# Designing a nanobody against an MmcQ/YjbR family protein

The target is an MmcQ/YjbR family DNA-binding protein from Lactobacillaceae.

Target sequence: MIMNVPMNKLGLEGTQEVWIIDLKLNPELIGLLQQKRGYFPAYHMNKEHWSSVILNDETDFAELKNLIDDSYQITNS

Starting nanobody, numbered sequentially along the chain: QVQLQESGGGLVQPGGSLRLSCAASGRTFEVLAMGWFRQAPGKGREFVASILWYRDITDYTDSVKGRFTISRDNAKNTMYLQMNNLKPEDTATYYCARLDIERRGGRKRLIQHWGQGTQVTVSS

Structure prediction before any mutation:
Amino acid sequence: MIMNVPMNKLGLEGTQEVWIIDLKLNPELIGLLQQKRGYFPAYHMNKEHWSSVILNDETDFAELKNLIDDSYQITNS
Amino acid sequence: QVQLQESGGGLVQPGGSLRLSCAASGRTFEVLAMGWFRQAPGKGREFVASILWYRDITDYTDSVKGRFTISRDNAKNTMYLQMNNLKPEDTATYYCARLDIERRGGRKRLIQHWGQGTQVTVSS
Repeated sequence: MIMNVPMNKLGLEGTQEVWIIDLKLNPELIGLLQQKRGYFPAYHMNKEHWSSVILNDETDFAELKNLIDDSYQITNS
Repeated sequence: QVQLQESGGGLVQPGGSLRLSCAASGRTFEVLAMGWFRQAPGKGREFVASILWYRDITDYTDSVKGRFTISRDNAKNTMYLQMNNLKPEDTATYYCARLDIERRGGRKRLIQHWGQGTQVTVSS
């Protein structure tokens, strides 16, 4: 799920809108990802099973593709 | 610059159908994602549907699942939202949005684009 949300909805300073993608992921993987820049507890979803990823100029799209694959398998399994 | 133009909105009876189009014009970039959002008077903008460049993975907000279908036609540089079994609750201004990536000299930049909106009204 892709959303455009104010930064303060992610717990960041400011009201500038940013793009996020919400991914349903394995909880163990979510714990690892939260150590990385640009990964946050999910904005709208259950935080144990969902992560919000900011889409910006620093986004690692190769990693994002892998996460999208993981999320797709979970959602369609 | 990419410009997005929505079309296909209108007045329709409950149970009816509409197909929204989002045509992109201007400079071509790699498309990362496309989506539809809607805003009813006095309410915030809400997500409706999205389609990712990667495997054309689609997502929908719960209230439209099974009724709305997002698709794209890359040859026409156009995204669609097929809306079936429309309900009064679907009344809103519908906006298309697109997130593109531009690559220059090993660097990447994300570029977002929004349409101006098209009105959908579902009323008896």

All structures and effects on binding described here are computational predictions, not measurements.

## CDR2 beside target I2 and I21

Round 1 makes the substitution L52I in the nanobody, and predicted binding is unchanged. L52 in CDR2 rests on the target strand residues I2 and I21. Isoleucine, equally hydrophobic but branched nearer the backbone, keeps only I2. Binder L32 and W53 also lose packing, while E30 and Y54 gain polar contacts with target K65, perhaps in compensation. The starting design remains the baseline, the best design so far and the one each round builds on.

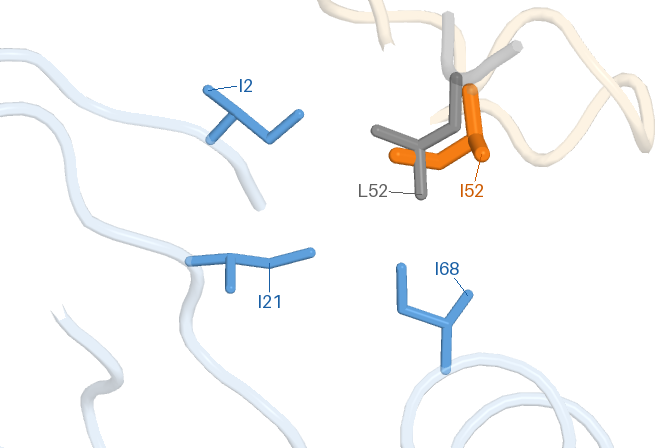
L52I beside target I2, I21 and I68, with the old side chain in gray, the new one in orange and target residues in blue. Throughout, dashed lines are the polar contacts of just the one model drawn; the description keeps to bonds found in a majority of the models.

Round 2 combines L52Y with R109Q, and the predicted effect is negative. The variant cannot be placed reliably on the target. Since R109 in CDR3 only grazes target D57, a bulky tyrosine crowding the leucine's site is the likelier cause, though the pair is not separated. Neither is kept.

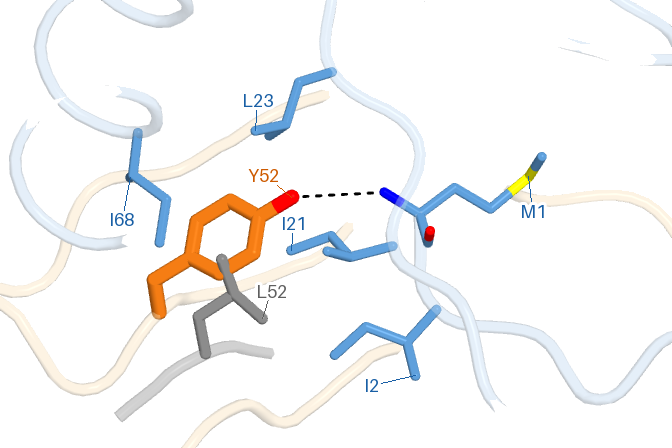
L52Y with target M1, I2, I21, L23 and I68.

## CDR3 around target W19 and L55

Round 3 introduces L99W and Q112D, leaving predicted binding about the same. In CDR3, L99 lies against target W19 and L55; tryptophan keeps W19 and trades L55 for I2. The shorter D112 lacks glutamine's hydrogen bond to W19 and scarcely reaches the ring. Elsewhere, binder E30 pairs with target K65 and binder R55 settles on target I68 and Y72, but binder L32, R45 and L52 lose contacts. The baseline stands.

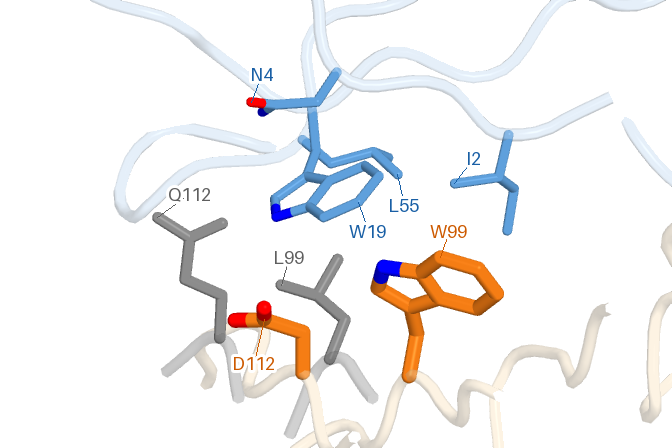
L99W and Q112D with target I2, N4, W19 and L55.

With L110P and Q112R, round 4 is expected to give a weaker binder. L110 touches target L55, N56 and F61, and its backbone hydrogen-bonds to target D57. Proline restricts the backbone and has no amide hydrogen, which may disrupt this arrangement, while arginine may fit poorly where Q112 meets W19. No dependable complex emerges to distinguish these possibilities, and both are dropped.

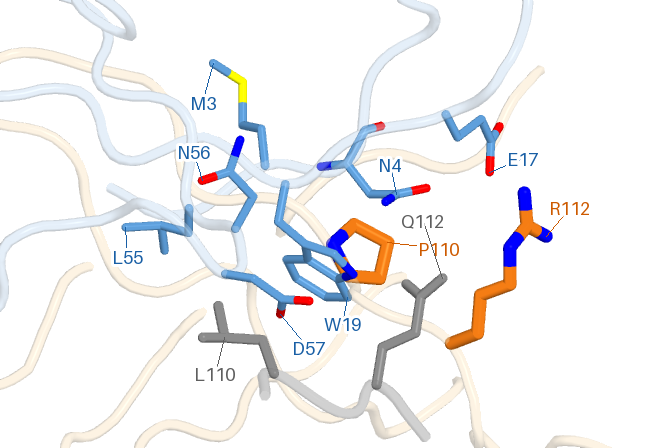
L110P and Q112R, laid onto the earlier design's pose, with target M3, N4, E17, W19, L55, N56 and D57.

Round 5 pairs D59E with L110F, and predicted binding is reduced. Binder D59 in CDR2 hydrogen-bonds to the backbone of target M1, a geometry that a longer side chain could upset. Phenylalanine keeps position 110 hydrophobic but may be the wrong shape for its site. The variant's placement is uncertain, and the baseline is retained.

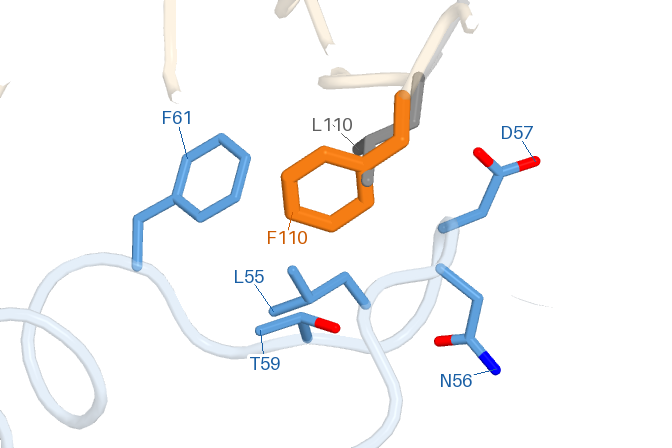
L110F with target L55, N56, D57, T59 and F61.

Round 6 tries L99F with Q112D, and the predicted effect is positive. F99 exchanges target L55 for I2 while staying on W19, and D112 packs against W19 without the former hydrogen bond. The surrounding gains and losses match those of round 3. Because the two variants differ only at position 99, phenylalanine appears to suit this hydrophobic surface better than the larger tryptophan. The contribution of Q112D is not isolated. Both substitutions enter the baseline.

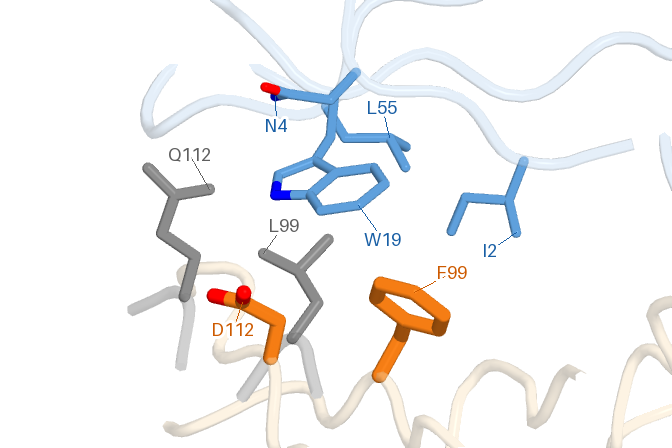
L99F and Q112D with target I2, N4, W19 and L55.

## The target helix and its hydrophobic flank

Round 7 makes L52A and Y54S, and the result is expected to be a much weaker binder. In the current baseline, L52 touches target I21 and I68, while Y54 lies along the helix at K65, I68 and D69 and hydrogen-bonds to D69. The model finds no convincing arrangement for the variant. Shortening both side chains probably removes too much contact surface, and neither change is adopted.

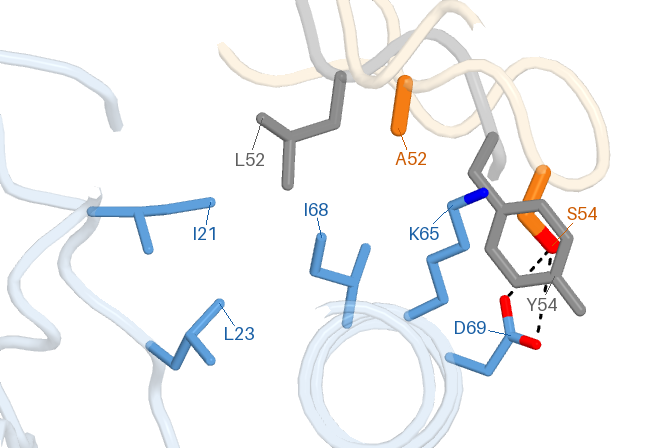
Y54S and L52A with target I21, L23, K65, I68 and D69.

In round 8, R55L and K108R sharply reduce predicted binding. Binder R55 forms a salt bridge with target D69 and packs against I68 and Y72. Leucine could offer packing but no charge. K108R, beside target F61, preserves its charge, so the lost salt bridge is the more plausible explanation, although no reliable structure confirms it. The baseline is unchanged.

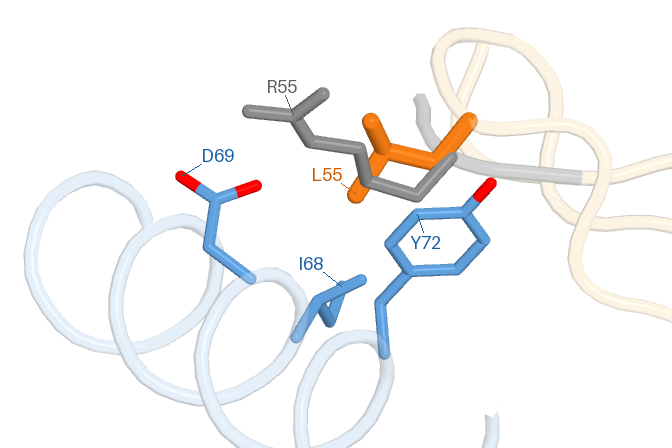
R55L with target I68, D69 and Y72.

Round 9 brings together L32Y, F99L and E102D, with a strongly negative predicted effect. L32 in CDR1 sits against target L55 and L64, where tyrosine may be too large or too polar. F99L removes the ring that touches target I2 and W19, and E102 has no persistent target contact. With the complex unresolved, blame cannot be assigned, and all three are discarded.

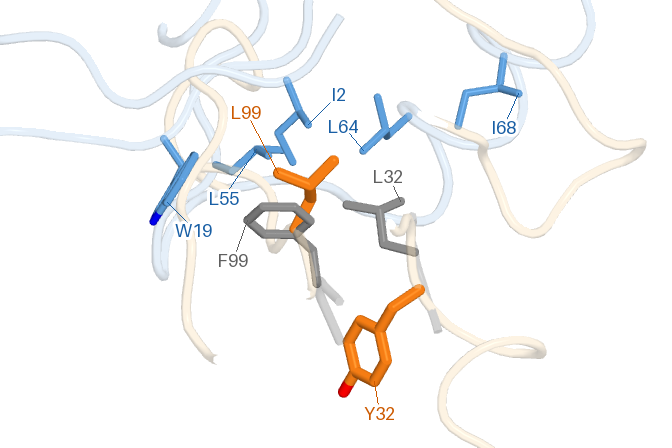
L32Y and F99L, laid onto the earlier design's pose, with target I2, W19, L55, L64 and I68.

Round 10 makes Y54R alone, and predicted binding is improved. Arginine preserves tyrosine's packing on target K65 and I68, replaces the hydrogen bond to D69 with a salt bridge, and adds a hydrogen bond to the K65 backbone. Its long chain and charged tip seem well matched to a helix with hydrophobic and acidic groups side by side. Binder L32 also gains target I21, although binder K108 now sits near the like-charged K65. Y54R joins the baseline.

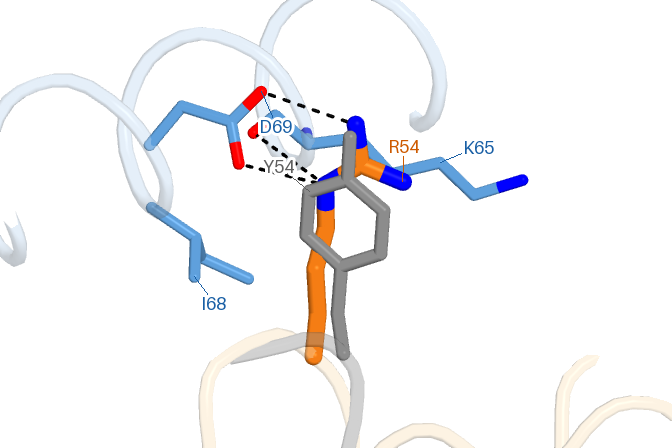
Y54R with target K65, I68 and D69.

Round 11 makes I57D, which is expected to give a far weaker binder. Binder I57 in CDR2 covers target I68, S71 and Y72, and with aspartate the model no longer settles on a binding mode. A short, charged side chain probably covers this surface poorly and is costly to shield from water. Isoleucine stays.

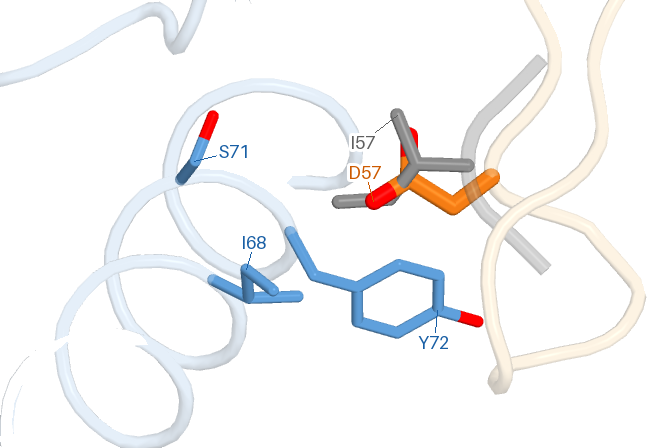
I57D with target I68, S71 and Y72.

## Contacts across CDR2 and CDR3

Round 12 combines L52M, F99W and I101F, and predicted binding is greatly reduced. M52 keeps target I68 but loses I21, W99 adds target L55 to I2 and W19, and F101 stays on target F61. The nanobody shifts as a whole: its E30 reaches F61 and its framework residues F37 and F47 reach I2, but R54 loses its hold on K65 and L32 leaves I21. The combined bulk may displace a better fit despite making new contacts. The baseline is kept.

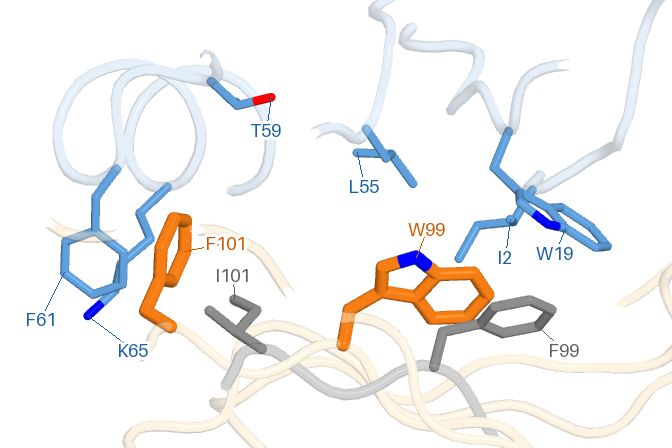
F99W and I101F with target I2, W19, L55, T59, F61 and K65.

After W53S and K108P in round 13, predicted binding is essentially unchanged. In this baseline, neither tryptophan nor serine at 53 makes a lasting target contact. P108 packs on target F61 as lysine does and removes the like charge near K65, while binder I57 loses target S71. Both positions appear tolerant, but the pair is not carried forward.

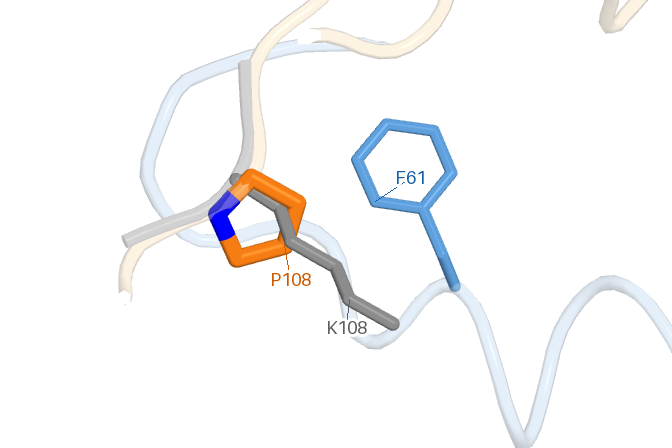
K108P with target F61.

Round 14 introduces S50D, R55D and D112T, and the predicted effect is strongly negative. Binder S50 only brushes target M1 and I2, and D112 now only brushes W19. R55D puts a negative charge where arginine pairs with target D69, while S50D adds one beside hydrophobic residues. Either could explain why no credible complex forms, and none of the three is retained.

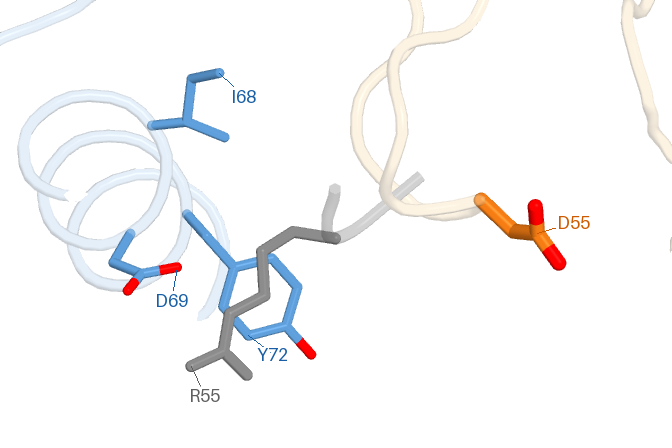
R55D, laid onto the earlier design's pose, with target I68, D69 and Y72.

Round 15 applies S50I, L52V and L110M, and predicted binding is much reduced. Isoleucine adds bulk near target M1 and I2, valine shortens the side chain that spans target I21 and I68, and methionine alters the one now resting on target W19 and L55. The variant has no well-defined placement, so preserving hydrophobic character seems insufficient without the matching shape. The baseline holds.

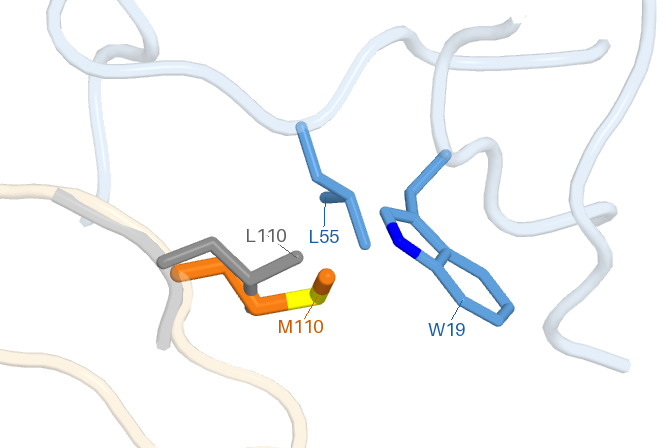
L110M with target W19 and L55.

Round 16 combines W53S, I57Y and F99L, and the design is expected to be a stronger binder. Y57 gives up target I68 but keeps packing on S71 and Y72, and adds hydrogen bonds to S71, its backbone and T75. Position 53 still has no stable contact. L99 keeps target W19 and releases I2, which binder F37 picks up, while binder A97 packs on W19 and D112 hydrogen-bonds to it. Binder L32 loses target I21, and R54 loses its backbone hydrogen bond. Tyrosine's new bonds are a plausible source of the gain, but no variant isolates them. All three substitutions are kept.

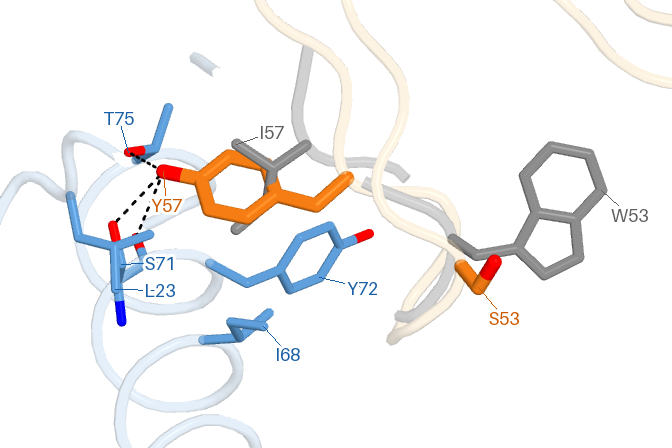
I57Y and W53S with target L23, I68, S71, Y72 and T75.

## The whole interface

The round 16 design is the best overall. It carries W53S, Y54R, I57Y and Q112D, with position 99 back at leucine. Its predicted binding is far better than that of the starting design, although the modelled interface is only moderately confident.

Final nanobody: QVQLQESGGGLVQPGGSLRLSCAASGRTFEVLAMGWFRQAPGKGREFVASILSRRDYTDYTDSVKGRFTISRDNAKNTMYLQMNNLKPEDTATYYCARLDIERRGGRKRLIDHWGQGTQVTVSS

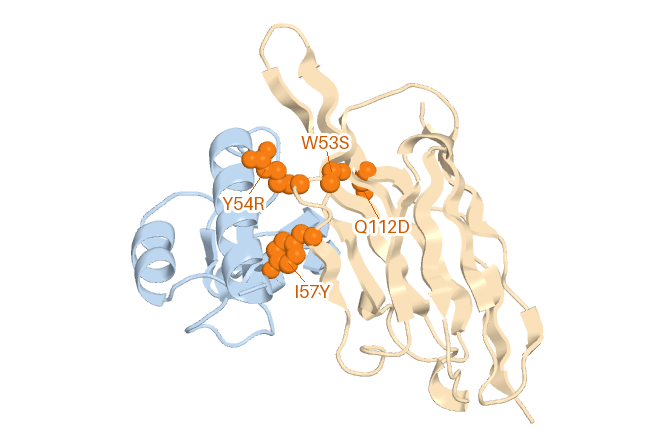
The final complex, with the target in pale blue, the binder in pale orange and side chains that differ from the start as orange spheres.

Along the target helix, the predictions favor long, positively charged side chains at binder positions 54 and 55, where arginines pair with target D69 and pack on neighboring residues. At binder position 57 they favor a side chain that covers target S71 and Y72, with tyrosine also offering hydrogen bonds to S71 and T75.

On the adjoining hydrophobic surface, they favor moderate size and close fit. Leucines at binder positions 32, 52 and 110 cover target I21, L55, I68 and W19, and binder I101 meets target F61. Leucine or phenylalanine at 99 sits on W19, supported by binder F37, A97, D112 and W114. Binder positions 53 and 108 appear more permissive.

The predictions disfavor aspartate at binder position 57. With less certainty, because these changes come in combination, they also disfavor losing the positive charge at 55, shrinking or enlarging L52, replacing L110, and adding bulk at several hydrophobic positions at once.